A tryptophan on a helix near the start of the target chain marked one side of the site studied here. The target was a DUF306 domain-containing protein from Roseibium sp. TrichSKD4, possibly represented by a single domain, and the binder was a 76-residue miniprotein. All structures and binding outcomes described here were computed, not measured.

Target sequence: MAQAEGYWQQIRIYKMTNRFLKWGAFSLSALALSVAVSLPQVRANGTAPVVLVGTWKAEEIAGEPVNAKVQSTLGIKHDGQVSGSGGCNNILGQMEGDRDTVSFGPLATTKKLCPDDVMKQEYAFLSALNEARSYTANKTTLELVDGSGNLLAKLVRQ

Starting binder: DKMLDKLEKLMDLLEEFGIELPDEIGDMVVDFLMNNPNPSGKEKEEFLEKIEKAAIKHHMNALKIYYFKMLLIKVL

Here is the predicted structure of the unmutated complex.
Amino acid sequence: MAQAEGYWQQIRIYKMTNRFLKWGAFSLSALALSVAVSLPQVRANGTAPVVLVGTWKAEEIAGEPVNAKVQSTLGIKHDGQVSGSGGCNNILGQMEGDRDTVSFGPLATTKKLCPDDVMKQEYAFLSALNEARSYTANKTTLELVDGSGNLLAKLVRQ
Amino acid sequence: DKMLDKLEKLMDLLEEFGIELPDEIGDMVVDFLMNNPNPSGKEKEEFLEKIEKAAIKHHMNALKIYYFKMLLIKVL
Repeated sequence: MAQAEGYWQQIRIYKMTNRFLKWGAFSLSALALSVAVSLPQVRANGTAPVVLVGTWKAEEIAGEPVNAKVQSTLGIKHDGQVSGSGGCNNILGQMEGDRDTVSFGPLATTKKLCPDDVMKQEYAFLSALNEARSYTANKTTLELVDGSGNLLAKLVRQ
Repeated sequence: DKMLDKLEKLMDLLEEFGIELPDEIGDMVVDFLMNNPNPSGKEKEEFLEKIEKAAIKHHMNALKIYYFKMLLIKVL
């Protein structure tokens, strides 16, 4: 009996919650000429809806309240630049959105190692940003929603 | 047993984080722990590189791979 092989399968793996659809990558030929230069780095047209601009702090992620001692924050500028913290590591990136939709591009993070509970909240927060496809927002609150209509996170404006 | 303790701890953490591993990746972890009860820093580093390559081959997303590796570091 193989002692190591198959052991993992017998133990049954934890439920996964990853609907991380990361994707990316369609560099198109369009470029070619554009003299383009550059691919199109998305820009330029005011990529963030005004209601999203500002600084937001997560209060609930994936249906669970956050640890209040851990700051999971999201800053959005008018040009769609994103900054903030997952709780342990700083984040930087870009978002795009319109009246109903939102998408956070690839997020760069620092690589600090923190206690498990801080890292768990950070992972849940970054996962919510990665999965977000639509939102509901007003002057005080932001709710991020995935492509199936499930609530991912609730944030409050700082 | 030390291997079983490490494996149980990793499995608890993976469940807590909601990270599910492809069977091949899980088997690699079990195999490493069985063959390396007290791994050196170099052995750990080589394993982390090997498992990252396998995770990419199995189409795990980058965020999940990163946190999986961080949990491995805490357990190994």

As first modelled, the binder surrounded that tryptophan, W8, with L7, M11 and L14 from helix 1, L21 from the following loop and V30 from helix 2. Its F17, I19 and helix 4 met a second target surface, running from K111 to S127. A script chose the swaps, and each design was built on and compared with the best one so far, called the template.

The first design combined L63N and Y66H in helix 4 and was predicted to bind more weakly. Binder L63 had rested against target Y123, L126 and S127, and Y66 against target K111, but the variant could not be placed with confidence. A polar asparagine may have suited the leucine's largely nonpolar surroundings poorly, although the histidine could also have contributed.

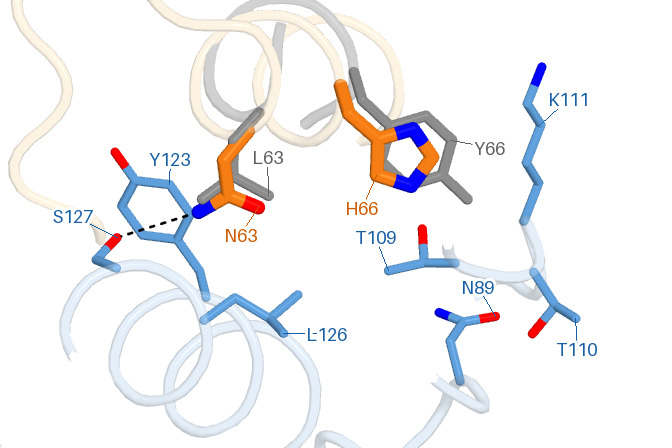
L63N and Y66H near target K111, Y123, L126 and S127, with old side chains in gray, new ones in orange and target residues in blue. Dashes in these pictures mark polar contacts in a single prediction; the text counts only contacts that most of the models share.

Y66K, made alone, gave a predicted gain. Where the tyrosine had lain against target K111, the lysine formed a hydrogen bond with target T109, plausibly because its flexible chain could bring a donor to that loop. Binder M70 also gained contact with target K111, and I73 with L113, while Y67 lost its packing against target M119 and K74 its packing against D116. This design became the template.

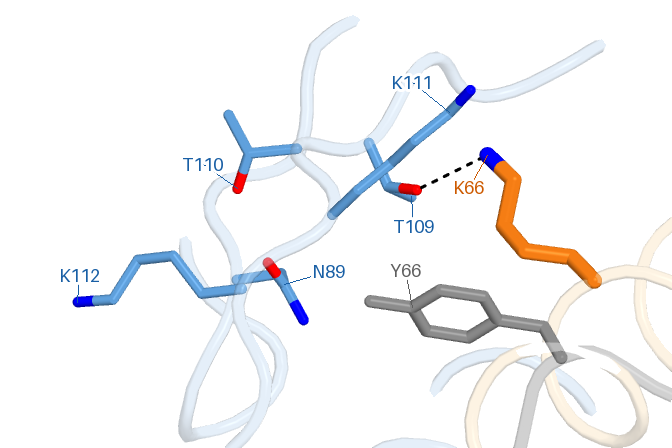
Y66K beside target T109, K111 and neighbouring residues.

Pairing D23N in helix 2 with Y67R in helix 4 produced a large predicted loss. Binder D23 had no stable partner in this template, whereas Y67 donated a hydrogen bond to target E122 and packed against E122, Y123 and L126. The variant had no reliable pose. Arginine could in principle pair with the glutamate, but it probably made a poor substitute for the ring.

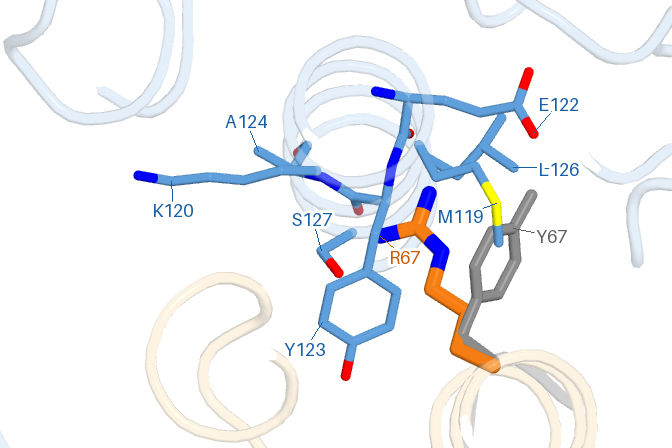
Y67R near target E122, Y123 and L126, with the variant laid onto the earlier pose.

The calculation strongly disfavored E8L in helix 1 together with L21R in the following loop. Neither original residue touched the target consistently in this template, and the variant's position was uncertain, so the contacts offered no explanation. Binder L21 had met target W8 in the starting model, however, and a charge may have been unwelcome there.

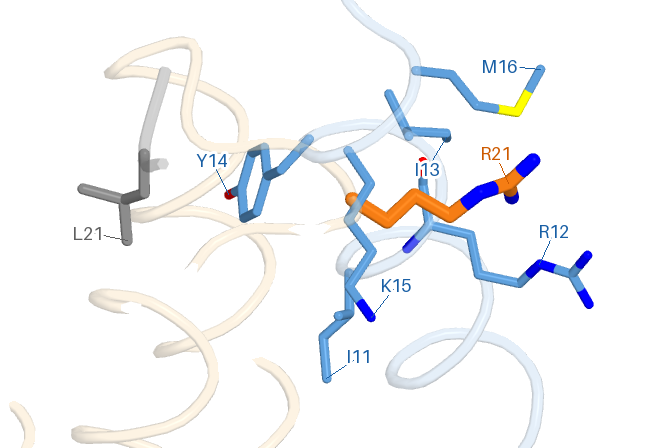
L21R near target I11, R12 and K15, with the variant laid onto the earlier pose.

V30L, in helix 2, left predicted binding about the same. The valine had no persistent contact in this template, and the longer leucine reached target Y7 and I11. The extra nonpolar contact brought no evident benefit, and valine was retained.

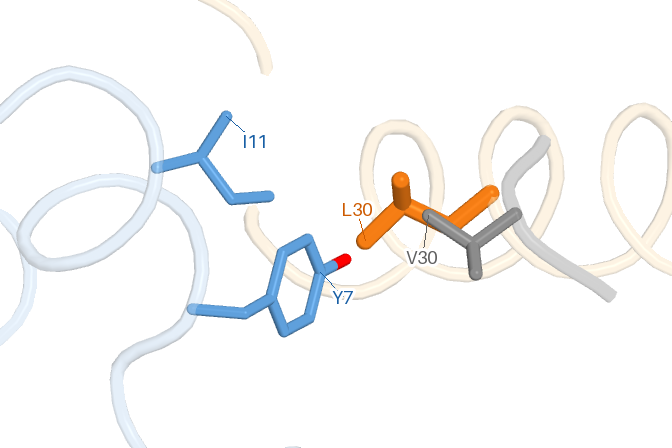
V30L beside target Y7 and I11.

A design carrying F17Y in helix 1 and Y67V in helix 4 was predicted to bind far more weakly. Binder F17 had nestled against target M119, K120 and Y123, adjoining the patch held by Y67, and no dependable pose remained after the swaps. Valine lacked the reach and hydroxyl of Y67, while position 17 acquired a polar group. This design could not separate the two effects.

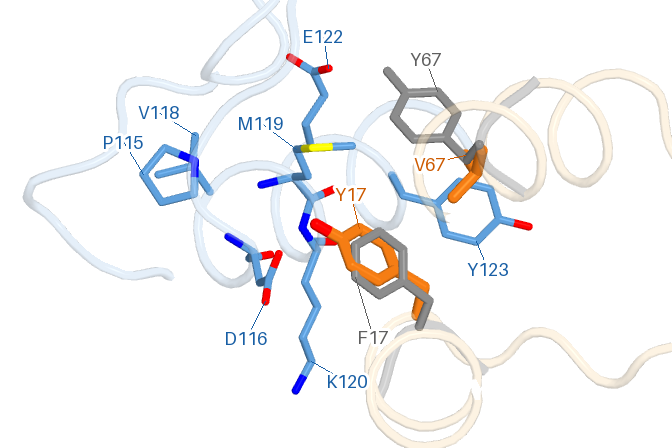
F17Y and Y67V near target M119, K120, E122 and Y123, with the variant laid onto the earlier pose.

With D5A, early in helix 1, the prediction was essentially unchanged. Neither aspartate nor alanine engaged the target, consistent with a position outside the interface. The swap was not kept.

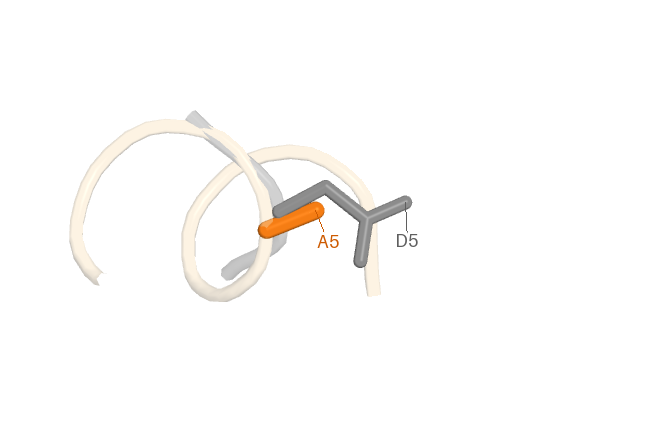
D5A, with the old binder laid onto the new pose and no target residue close enough to draw.

Together, M11N in helix 1 and M70Y in helix 4 were predicted to impair binding. Binder M11 had touched target I11, and the asparagine met W8 instead. The tyrosine kept the contacts of M70 with target L113 and M119 but not with K111. Binder Y67 regained target M119, yet I73 and K74 both lost L113, and K74 also lost M119. A rigid ring may have eased helix 4 away from the target loop, or the polar asparagine may have matched W8 poorly.

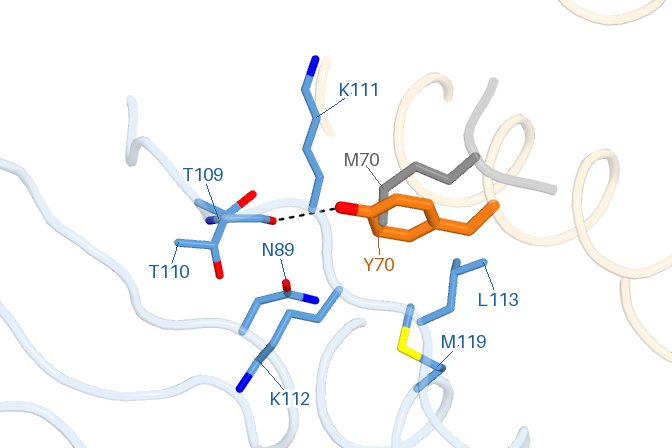
M70Y among target K111, L113 and M119.

E20Y, in the loop after helix 1, and Y67L in helix 4 brought a steep predicted loss. Binder E20 had no regular partner, so the interactions most directly at stake were those of Y67 with target E122, Y123 and L126. The complex could not be modelled confidently. If position 67 was responsible, hydrophobicity alone was insufficient, since leucine offered neither an aromatic face nor a hydrogen bond.

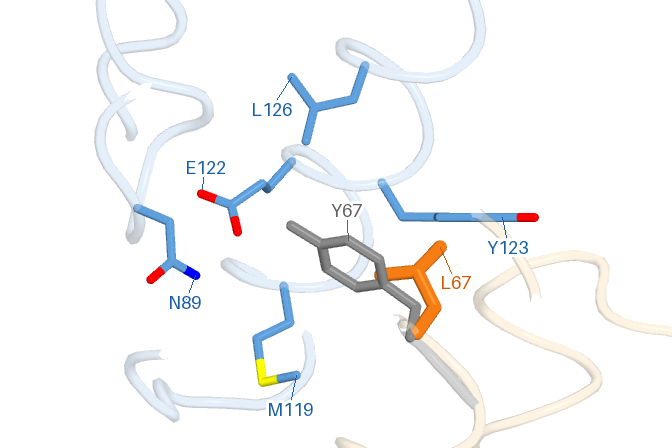
Y67L near target E122, Y123 and L126, with the variant laid onto the earlier pose.

Introducing D23W in helix 2 and K64F in helix 4 was heavily disfavored by the calculation. Binder D23 had no lasting contact and K64 only grazed target Y123, yet the variant lacked a credible pose. Those sparse contacts did not explain the result, though two bulky rings might have crowded the edge of the interface.

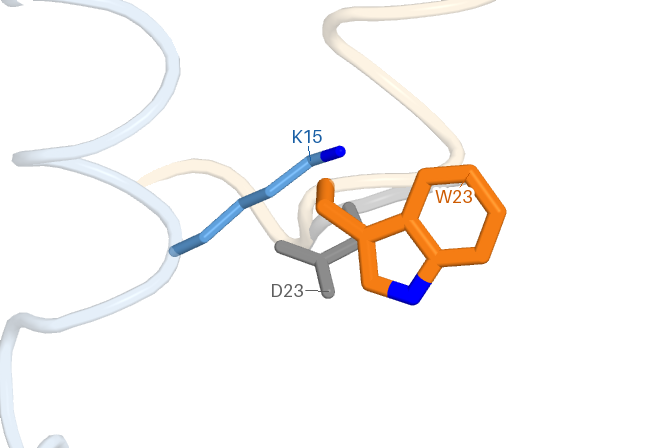
D23W near target K15, with the variant laid onto the earlier pose.

The helix 1 swaps E8H and L13K resulted in a predicted loss. Binder position 8 stayed clear of the target, while K13 preserved the leucine's packing against target D116 and added a salt bridge to it. Meanwhile, binder I73 lost target L113 and K74 lost M119. Any benefit of the new charge pair was apparently outweighed, perhaps by the looser fit of helix 4.

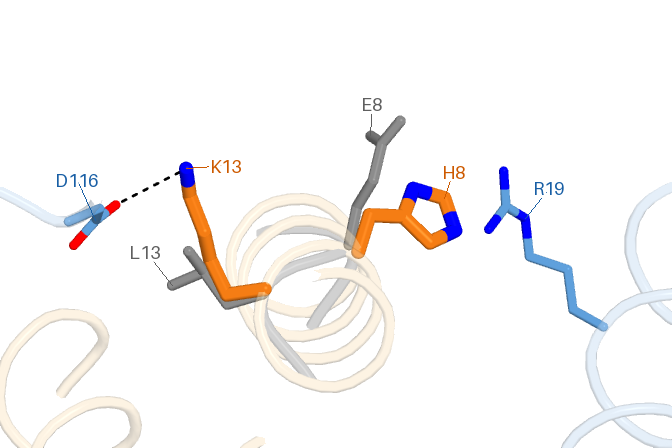
L13K and E8H with target R19 and D116, the old binder laid onto the new pose.

When L4K in helix 1 was combined with L63F in helix 4, the design was predicted to bind more weakly. The lysine gave up a marginal contact with target Y7. The phenylalanine kept target L126 but exchanged Y123 and S127 for L107 and N130. The ring may have been too large for the leucine's niche, although its effect was not isolated.

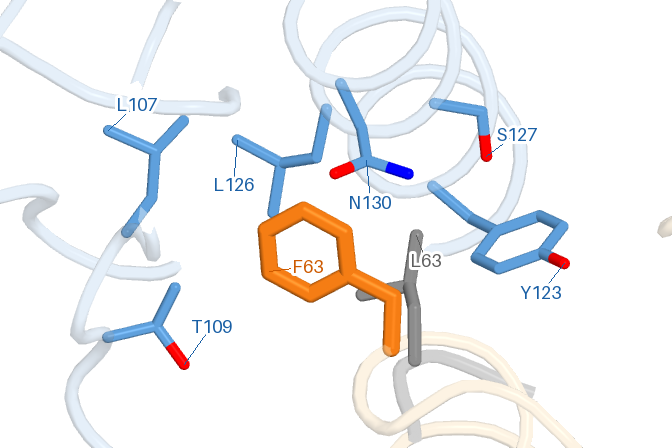
L63F among target L107, Y123, L126, S127 and N130.

E16M in helix 1 and D31Y in helix 2 were predicted to improve binding. Binder E16 had merely brushed target K120, whereas methionine lay along D116, D117 and K120. At position 31, the unengaged aspartate gave way to a tyrosine resting on target M1 and A4. Both swaps added packing, and the first removed a negative charge near two target aspartates, so either could have supplied the gain. Both passed into the new template.

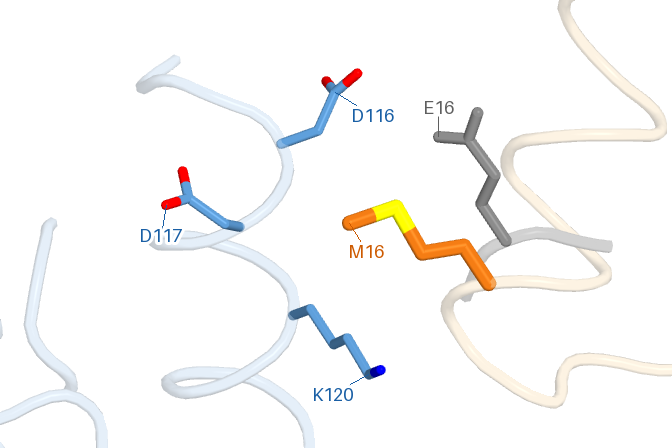
E16M beside target D116, D117 and K120.

The calculation favored M11L in helix 1 combined with K69G in helix 4. Leucine touched the same target residues as methionine had in this template, namely W8, I11, R12 and K15, and binder L10 now reached W8 as well. Position 69 had no steady contact before or after. The branched leucine may have settled helix 1 more snugly around the tryptophan, but a contribution from the glycine could not be excluded. Both swaps were carried forward.

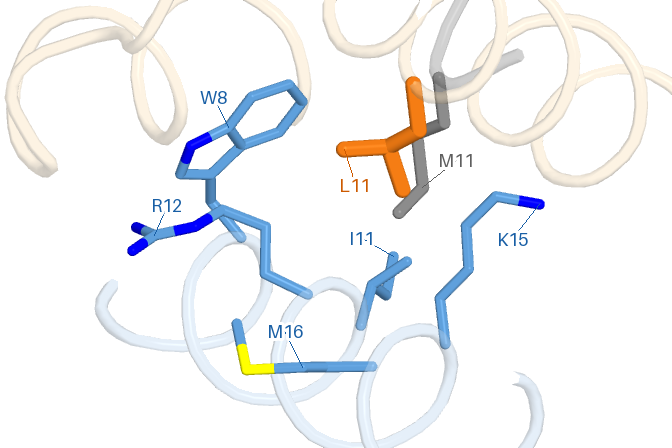
M11L among target W8, I11, R12 and K15.

For F17Y in helix 1 with D23S in helix 2, the predicted loss was large. Binder D23 formed a salt bridge with target R12 in the current template, and serine replaced this with faint contacts to W8 and Q9. Y17 retained the phenylalanine's partners, target M119, K120 and Y123. Elsewhere, binder M16 lost target D117, M70 lost M119 and K74 lost L113. The missing salt bridge and the added hydroxyl were both possible causes.

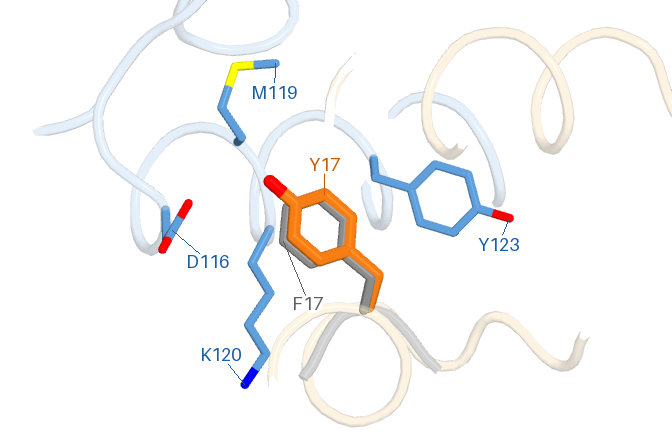
F17Y beside target D116, M119, K120 and Y123.

L4M, near the start of helix 1, made no appreciable difference to predicted binding. Methionine skimmed target Y7 just as leucine had, suggesting that either nonpolar chain served at this peripheral position. The template kept its leucine.

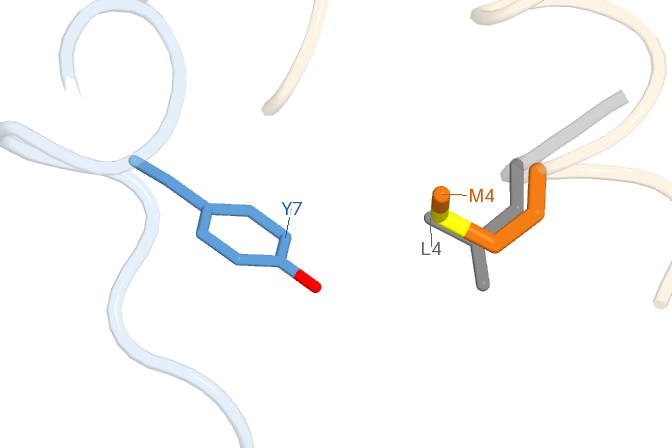
L4M beside target Y7.

On its own, F17Y was predicted to impair binding severely. The ring still met target M119, K120 and Y123, and binder M34 gained target Y7, but M16 lost target D117 and K74 lost M119. These modest shifts did not account for the size of the loss. A plausible inference was that the hydroxyl crowded the site or was buried without a partner. This swap could have sufficed to explain both earlier losses involving it, leaving the cost of D23S unknown.

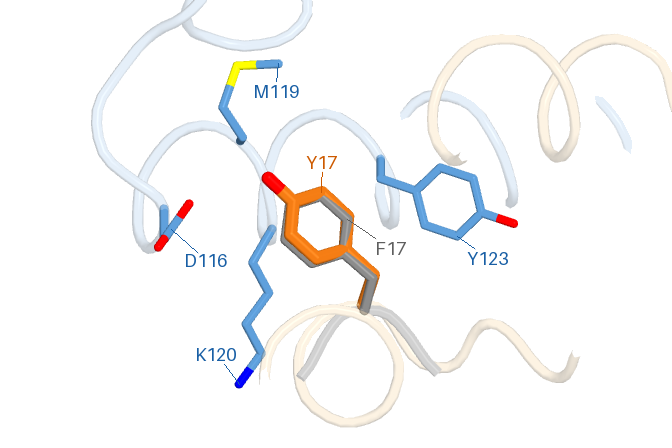
F17Y with target D116, M119, K120 and Y123.

A design with I19E in the loop after helix 1 and Y67D in helix 4 was strongly disfavored by the calculation. Both original residues had packed against target Y123, and the variant yielded no trustworthy pose. The swaps replaced this cover with carboxylates, one of which would probably have been repelled by target E122, formerly the hydrogen-bond partner of Y67.

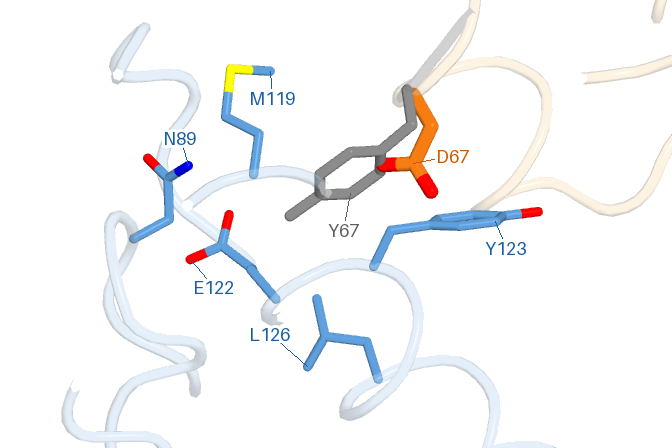
Y67D near target E122, Y123 and L126, with the variant laid onto the earlier pose.

Y67V and K74L, both in helix 4, led to a large predicted loss. Binder K74 had packed against target L113 and M119, hydrogen-bonded to the backbone of C114 and formed a salt bridge with D116. Leucine could make neither polar interaction, and valine could not reproduce the bond from Y67 to target E122. No pose was predicted with confidence, and the share of each swap remained unresolved.

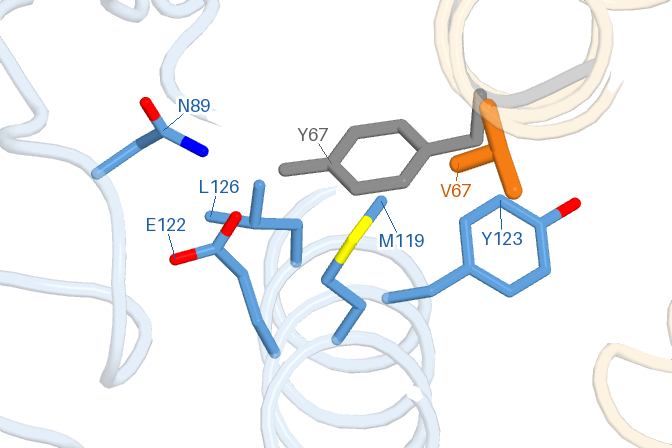
Y67V near target E122, Y123 and L126, with the variant laid onto the earlier pose.

The best design overall was the template carrying M11L, E16M, D31Y, Y66K and K69G. It was predicted to bind far more tightly than the starting binder, with a confidently modelled interface.

Final binder: DKMLDKLEKLLDLLEMFGIELPDEIGDMVVYFLMNNPNPSGKEKEEFLEKIEKAAIKHHMNALKIKYFGMLLIKVL

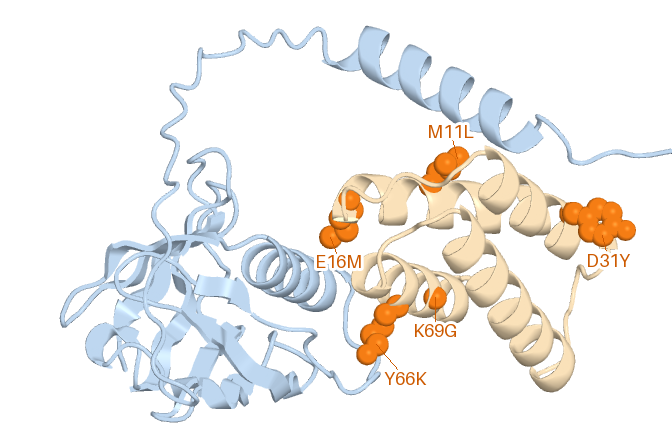
The final complex, with the target in pale blue, the binder in pale orange and side chains that differ from the start as orange spheres.

Taken together, the predictions favored a binder that covered two patches of the target. Around target W8, the preferred design placed nonpolar side chains at binder positions 7, 10, 11, 14, 21 and 30, with Y31 and M34 resting on target A4. Salt bridges lined this patch, joining binder D12, E15 and D23 to target K15, R19 and R12, respectively, although their individual value was not established.

Around target M119 and Y123, the predictions favored phenylalanine at binder position 17, isoleucine at 19, leucine at 63 and a tyrosine at 67 that could bond to target E122, with the uncharged M16 alongside. Along the neighbouring target loop, they favored lysine at binder position 66 to reach T109, nonpolar M70 and I73 against L113, and K74 to engage the C114 backbone and D116. Single swaps gave the clearest support to K66 and F17, while the other preferences rested on paired swaps or modelled contacts.

The clearest thing to avoid was tyrosine at binder position 17. Every design that replaced Y67 was also strongly disfavored, though always alongside another swap. Designs with new charges at 19 or 21, asparagine at 11 or 63, or bulky rings at 23, 63, 64 or 70 fared poorly in the predictions, with the same caveat. An added contact or salt bridge did not by itself ensure a predicted gain, and the calculation generally favored additions that left the existing packing on both patches largely intact.